Tuning a minibinder against menaquinone-dependent protoporphyrinogen IX dehydrogenase

The target is menaquinone-dependent protoporphyrinogen IX dehydrogenase from Aeromonadaceae.

Target sequence: MGKLLVLYSSCNGQTKKIIAAMTDEFAGYEVDMVDLHTLPRKNLSKYDKVLLGASIRYGHFHHSVYSFIYAHSEQLEVADAGFFCVCLTARKPEKADPKNNAYVKKFLAKSSWRPKSIGVFAGALKYSEYNWWQTRIIQLIMKITGGSTDTSRDIEFTDWELVKGFARKFIGGRAAERQ

Starting minibinder: GEQERLLRILDKIARKVESPETRRMYDFLSRAARAFARAPVSPEEREKLGQFLDQVEGLDPSLPVV

This is the structural model for those sequences.
């Protein structure tokens, strides 16, 4: 049975929901989940695979994402490691391609780590959490950008087939046999 | 803080508004939002404002103020 470390930085719960869906694809692995916001230190050599998932806050990833990468840079360079980004711009299919996603580009420019696998997934709009002028501002932006302006309920943009496909490719890229 | 972040994001939205209809929406909403930004806010209101601004910035990569 392989060992998988999943590190996450989540702002509104959608990143954790995405990880939960990926877990169905991680059969044969013992999964350790660690919140990056606790500023963890880990011996990555104890794991067969490492996955780091982060959502956008304030237009960037939380500082703990970069702190972890810097502190574990040598281990990450030899690890079988993947990364995924959760952001609302990925609701547009072109922006769900890592090559075309501004947040992934910024991450790669700011970090020396080059993950072996990179995923980009859309999050959710939680209208039920906003007051009237906040909801209307989001409607305005959606109207300008050509999206849905229906605010009667929360909208989940996440493409679950894309999430599951990434998880299967990530976990199957090196079998846990003979280990 | 978050209130200053709101004001800067409103300025960015203004530059993207092109039609008379969306201009009228922006003008009305920006007055309400700027009034909110000038008022004292509770810790809970500040946290909710931060979550709201995170979503706004996620809708278009030109909106983040960082």
């Amino acid at each position: 049975m392989g060992k998988l470390l999943v590190l996450y930085s989540s702002c509104n719960g959608q990143t954790k929901k995405i990880i939960a869906a990926m877990t169905d694809e991680f059969a044969g692995y013992e999964v350790d989940m660690v919140d990056l916001h606790t500023l963890p230190r880990k011996n990555l050599s104890k794991y067969d695979k490492v996955l780091l998932g982060a959502s956008i806050r304030y237009g960037h990833f939380h500082h703990s994402v970069y702190s972890f990468i810097y502190a574990h840079s040598e281990q990450l360079e030899v690890a079988d490691a993947g990364f995924f980004c959760v952001c609302l711009t990925a609701r547009k299919p072109e922006k769900a391609d890592p090559k075309n996603n501004a947040y992934v580009k910024k991450f790669l420019a700011k970090s020396s780590w080059r993950p072996k696998s990179i995923g980009v997934f859309a999050g959710a709009l939680k209208y039920s959490e906003y007051n009237w002028w906040q909801t209307r501002i989001i409607q305005l932006i959606m109207k300008i950008t050509g999206g849905s302006t229906d605010t009667s309920r929360d909208i989940e943009f996440t493409d679950w087939e894309l999430v599951k496909g990434f998880a299967r490719k990530f976990i199957g890229g090196r079998a846990a046999e003979r280990q | 803080g978050e209130q200053e972040r709101l004001l800067r994001i409103l300025d960015k939205i203004a530059r993207k508004v092109e039609s008379p209809e969306t201009r009228r929406m922006y003008d009305f909403l920006s007055r309400a939002a700027r009034a909110f930004a000038r008022a004292p806010v509770s810790p809970e209101e500040r946290e909710k404002l931060g979550q709201f601004l995170d979503q706004v910035e996620g809708l278009d990569p030109s909106l983040p103020v960082v």

All structures and binding effects described here are computer predictions, not laboratory measurements.

The first step, E57→R/L59→Q in the binder's third helix, is predicted to bind more weakly than the starting design. E57 only grazes the target, but L59 nestles against the target's R91, I138, I141 and M142. The variant has no reliable pose. A polar amide plausibly suits that greasy patch poorly, though the charge reversal at 57 could also contribute. The starting design remains the current lead.

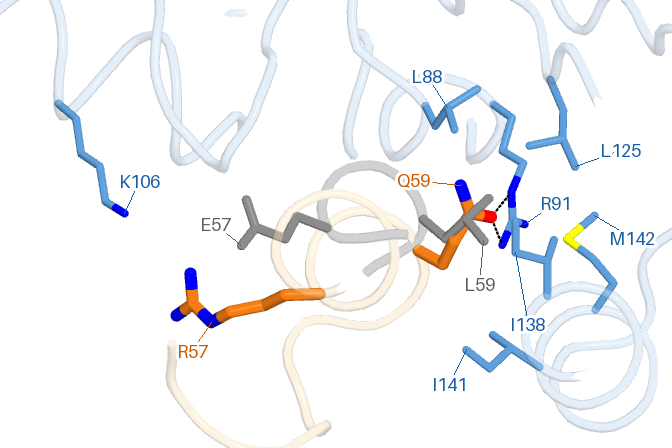
L59→Q and E57→R near target R91, I138, I141 and M142, with old side chains gray, new ones orange and target residues blue. Here and below, any dashes link polar atoms that lie close in one sampled model; the description keeps to bonds found in a majority of the models.

With Q55→D, also in helix 3, predicted affinity increases. Glutamine lies against the target's L88, L125 and Y130 and hydrogen bonds to the backbone of A124. The shorter aspartate gives up L88 and A124 but gains a hydrogen bond to Y130. A carboxylate is a good partner for a tyrosine hydroxyl, which may explain the gain. This becomes the current lead.

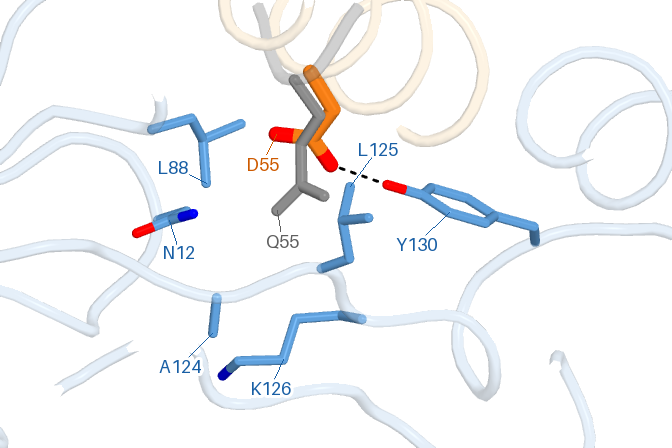
Q55→D with target L88, A124, L125 and Y130.

Y26→K/D54→N/D55→Q/P61→N is predicted to bind much more weakly and is dropped. In the current lead, Y26 rests on the target's L140, D54 forms a salt bridge with R57, D55 bonds to Y130 and P61 touches T89. Removing both acids probably costs two useful polar interactions, but with four substitutions and no trustworthy pose, the blame cannot be assigned.

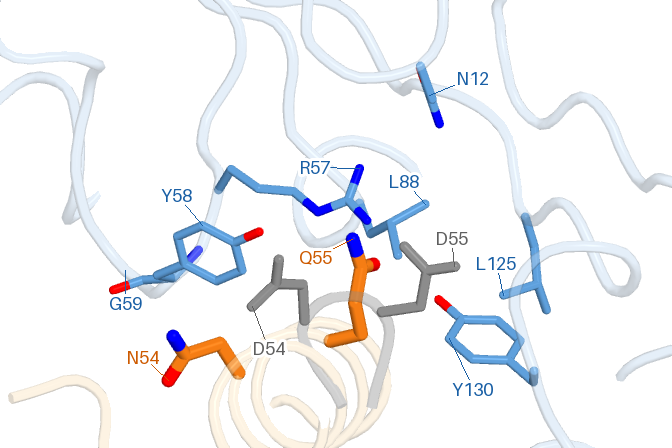
D55→Q and D54→N near target R57, Y58, L125 and Y130.

L59→S on its own brings a large decrease in predicted affinity, so leucine stays. In the current lead it sits among the target's L88, L125, I138 and M142, while its backbone hydrogen bonds to R91. The serine variant cannot be placed with confidence. Serine is presumably too small and polar to fill this hydrophobic pocket.

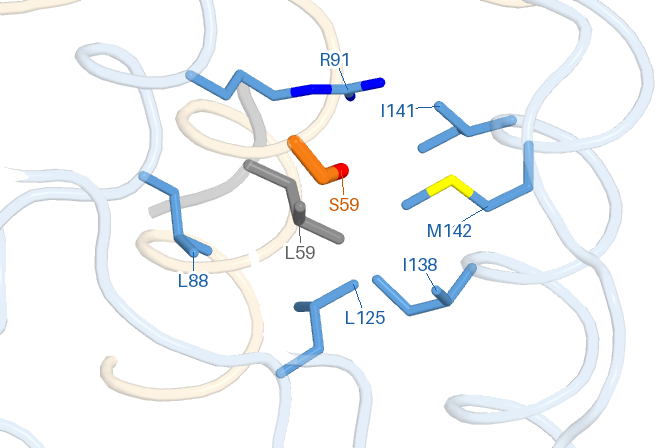
L59→S amid target L88, R91, L125, I138 and M142.

Next comes D55→E, and predicted affinity decreases. Glutamate keeps the hydrogen bond to the target's Y130 but leans on L88 instead of L125. Nearby, the binder's D54 loses its salt bridge with target R57, and its F52 loses contact with target W133. Glutamine and glutamate are each one carbon longer than aspartate and both fare worse, which suggests that length matters here. D55 is kept.

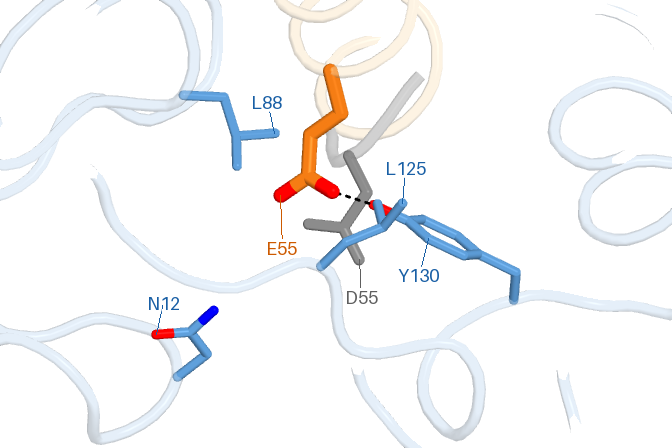
D55→E with target L88, L125 and Y130.

V56→I/L59→E leaves predicted affinity about the same. Isoleucine touches the target's I141 just as valine does. Glutamate, however, leaves the leucine's pocket as the binder shifts, meeting the target's T89, A102 and Y103 and hydrogen bonding to the A102 backbone. The acid seems to be accommodated by finding other partners, so this is no evidence that the pocket accepts charge. The current lead is unchanged.

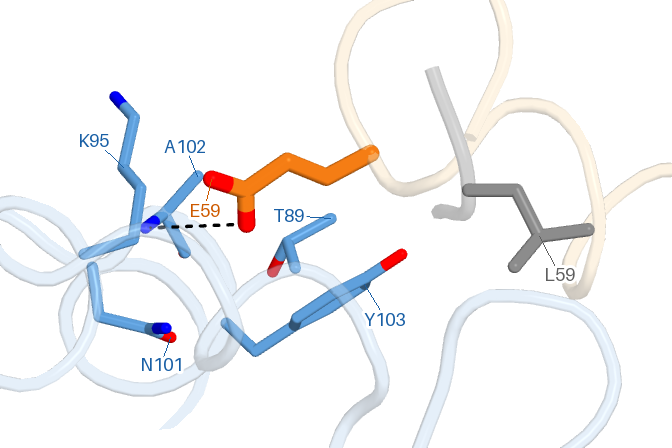
L59→E near target T89, A102 and Y103, with the old binder overlaid on the new pose.

For R5→F/I13→W/L29→Q/L59→D, predicted affinity decreases sharply. All four original residues touch the target: R5 at Y58, I13 at I141, L29 at R136, I137 and L140, and L59 in its pocket. No dependable pose emerges. Making two hydrophobic contacts polar is a likely cost, though the bulky new rings in helix 1 may add to it. None is kept.

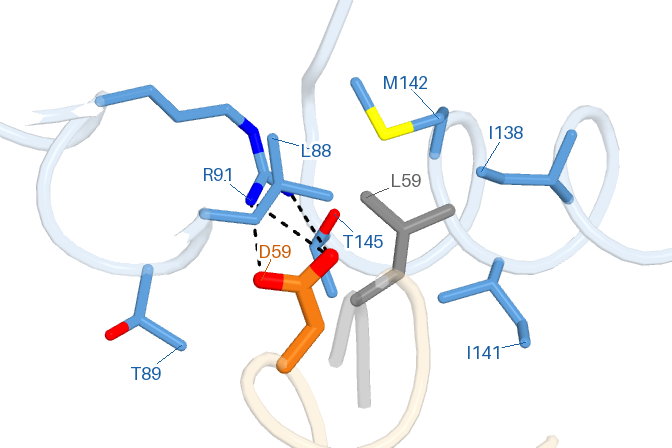
L59→D near target L88, R91, I138, I141 and M142.

K16→D, in helix 1, makes essentially no difference to predicted affinity. Lysine and aspartate alike only brush the target's I144, so this position probably lies too far out on the rim for its charge to matter. The current lead keeps lysine.

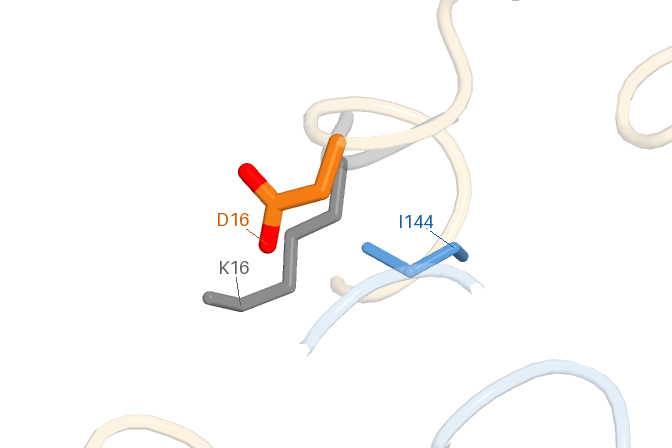
K16→D beside target I144, with the old binder overlaid on the new pose.

The pair E44→G/L59→A is predicted to bind far more weakly and is discarded. E44 has no lasting contact with the target, whereas L59 fills the pocket, and the variant's placement is uncertain. Alanine is nonpolar but probably too short to replace leucine. Glycine at 44 could also loosen helix 3.

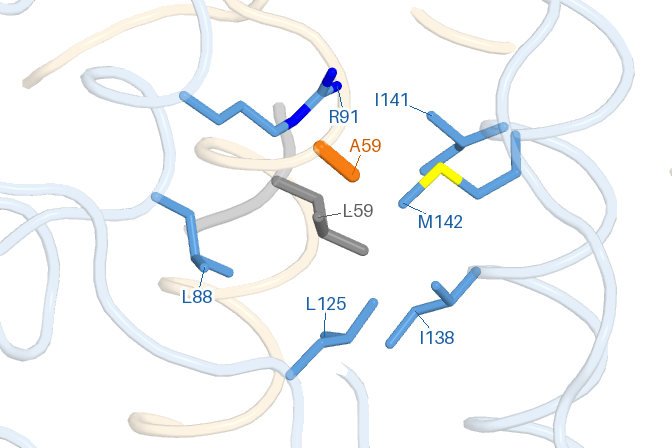
L59→A amid target L88, L125, I138 and M142.

Y26→L/Q51→M is predicted to bind more tightly and becomes the current lead. Leucine preserves the tyrosine's contact with the target's L140. Where Q51 only skims the target's C11 and N12, the flexible methionine settles against both and against R57. The binder also gains contacts from L10 to target I137 and from L29 to target W133, while its E21 loses a salt bridge with target K143. Closer nonpolar packing may be the benefit, but neither substitution is tested alone.

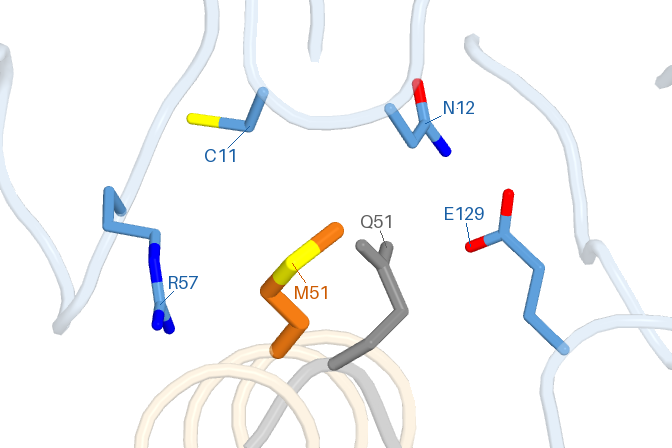
Q51→M with target C11, N12 and R57.

Predicted affinity decreases steeply with I13→S/G50→A, and both are left behind. I13 covers the target's L140 and I141, while serine merely grazes I144. The backbone of G50 hydrogen bonds to target R57, a link that alanine lacks, and the binder's E2 lets go of target Y58. Lost hydrophobic cover and a disturbed fit against the R57 loop are both plausible causes.

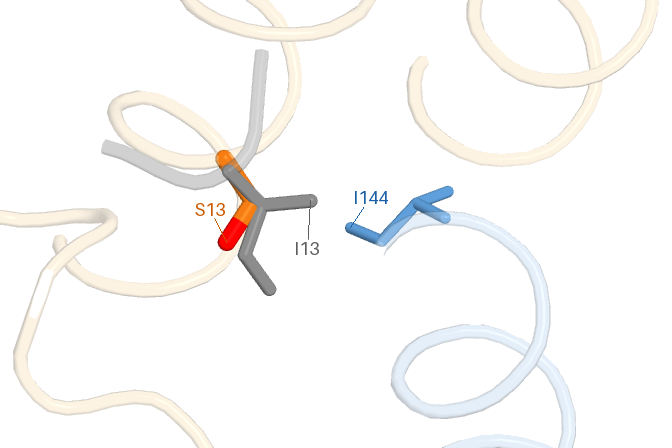
I13→S near target I144, with the old binder overlaid on the new pose.

L6→F/L29→F/D54→L/P61→V is predicted to bind much more weakly, so the current lead stands. L6 and L29 both press on the target's W133, D54 pairs with R57 and hydrogen bonds to the Y58 backbone, and P61 is peripheral. Two phenylalanines might crowd the tryptophan, and leucine cannot form a salt bridge. Without a credible pose, these remain guesses.

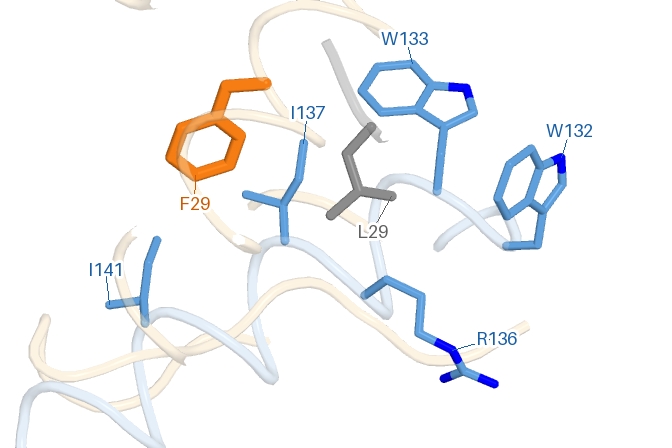
L29→F near target W133, R136 and I137, with the variant overlaid on the earlier design's pose.

With F36→Y/P64→R, the design is predicted to bind more tightly, making it the current lead. Tyrosine keeps an aromatic ring on the target's W133, and the binder's A32 now touches that tryptophan too. In the tail, P64 has no steady partner, while arginine ends up near the target's K106, where like charges should repel. The contacts do not readily explain the gain.

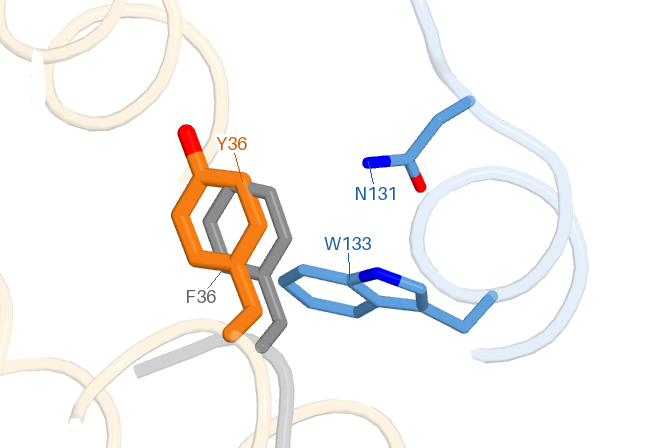
F36→Y beside target N131 and W133.

E2→N/L59→G causes a large decrease in predicted affinity and is not adopted. E2 lies against the target's Y58 and hydrogen bonds to it, and L59 by now reaches the target's L88, R91, L125, I138, I141 and M142. The variant finds no convincing pose. Glycine leaves nothing to fill the pocket, in keeping with the serine and alanine results, though the change at position 2 may share the blame.

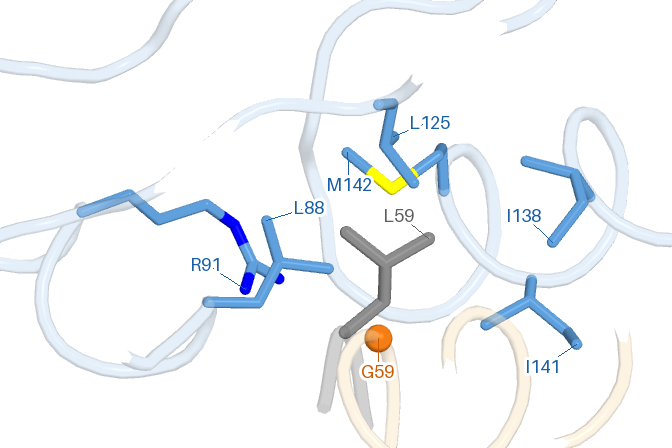
L59→G amid target L88, R91, L125, I138, I141 and M142.

The step E47→I/G50→W is predicted to bind more weakly. Isoleucine gives up E47's salt bridge with the target's R57. Tryptophan adds packing on the target's R57 and Y58 and a backbone hydrogen bond to Y58, but the binder's E2 loses Y58 and its M51 loses R57. The new bulk apparently fails to repay what is lost, and the current lead stays.

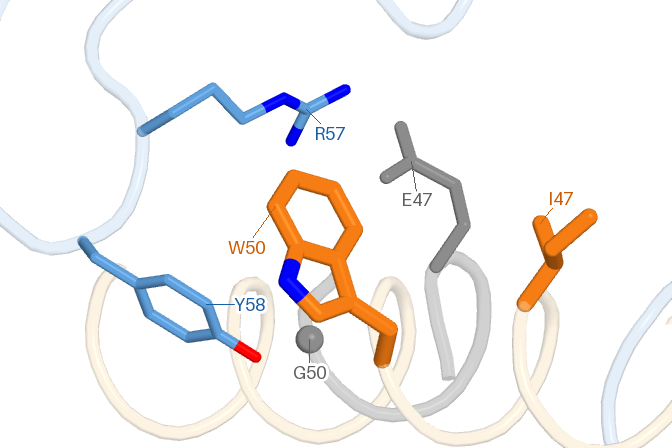
G50→W and E47→I with target R57 and Y58.

Predicted affinity increases with K12→R/M25→L/L29→V/A32→S, and all four are carried forward. Positions 12 and 25 have no steady target contact before or after. In helix 2, valine retains the leucine's contacts with the target's W133, R136 and I137, and serine retains the alanine's with W132 and W133. With no new partners appearing, the cause is unclear, though a subtly better fit is possible.

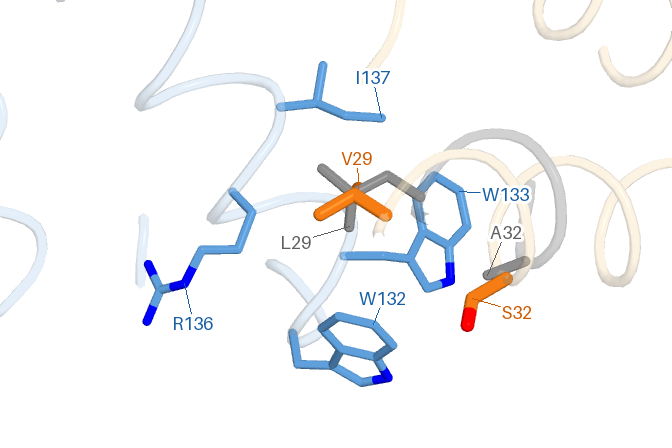
L29→V and A32→S against target W132, W133, R136 and I137.

L10→E/Y36→H is predicted to bind far more weakly and is set aside. Glutamate, like leucine, only brushes the target's I137, and histidine still meets W133, although the binder's R5 loses target Y58. These small changes say little about so large a drop. Charge at position 10 may unsettle the binder's own core, or the smaller, more polar ring may cover the tryptophan less well.

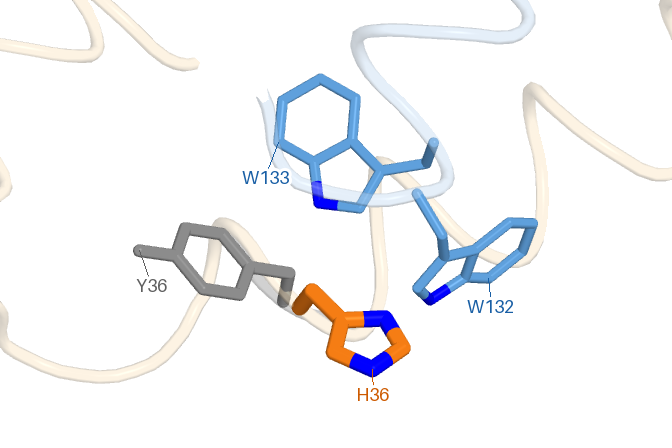
Y36→H beside target W132 and W133.

The best design overall is the current lead, which carries K12→R/M25→L/Y26→L/L29→V/A32→S/F36→Y/Q51→M/Q55→D/P64→R. It is predicted to bind much more tightly than the starting design, with a confidently modelled interface.

Final minibinder: GEQERLLRILDRIARKVESPETRRLLDFVSRSARAYARAPVSPEEREKLGMFLDDVEGLDPSLRVV

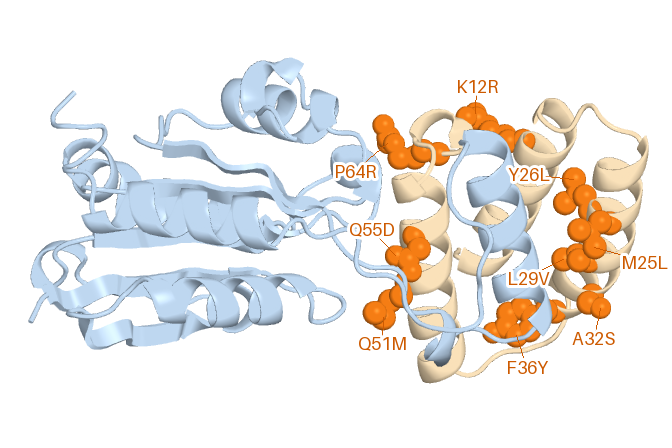
The final complex, with the target pale blue, the binder pale orange and side chains that differ from the start as orange spheres.

The predictions favor a binder that covers the target's hydrophobic helix from W132 to M142. Leucine at binder position 59 fills the pocket by the target's L88, L125, I138 and M142, with F52 and V56 covering neighboring surface. Around the target's W132 and W133, the favored arrangement combines aromatic rings at 28 and 36 with compact residues at 29, 32 and 33, while L26 meets target L140. At the polar edge, the predictions favor a short acid at 55 for the target's Y130, acids at 47 and 54 for its R57, and E2 against its Y58, with methionine at 51 beside its N12.

They disfavor small residues at 59 and longer ones at 55. Less certainly, since these changes come in combination, they also disfavor removing the acids that face the target's R57, replacing G50, or making binder positions 10, 13 and 29 polar.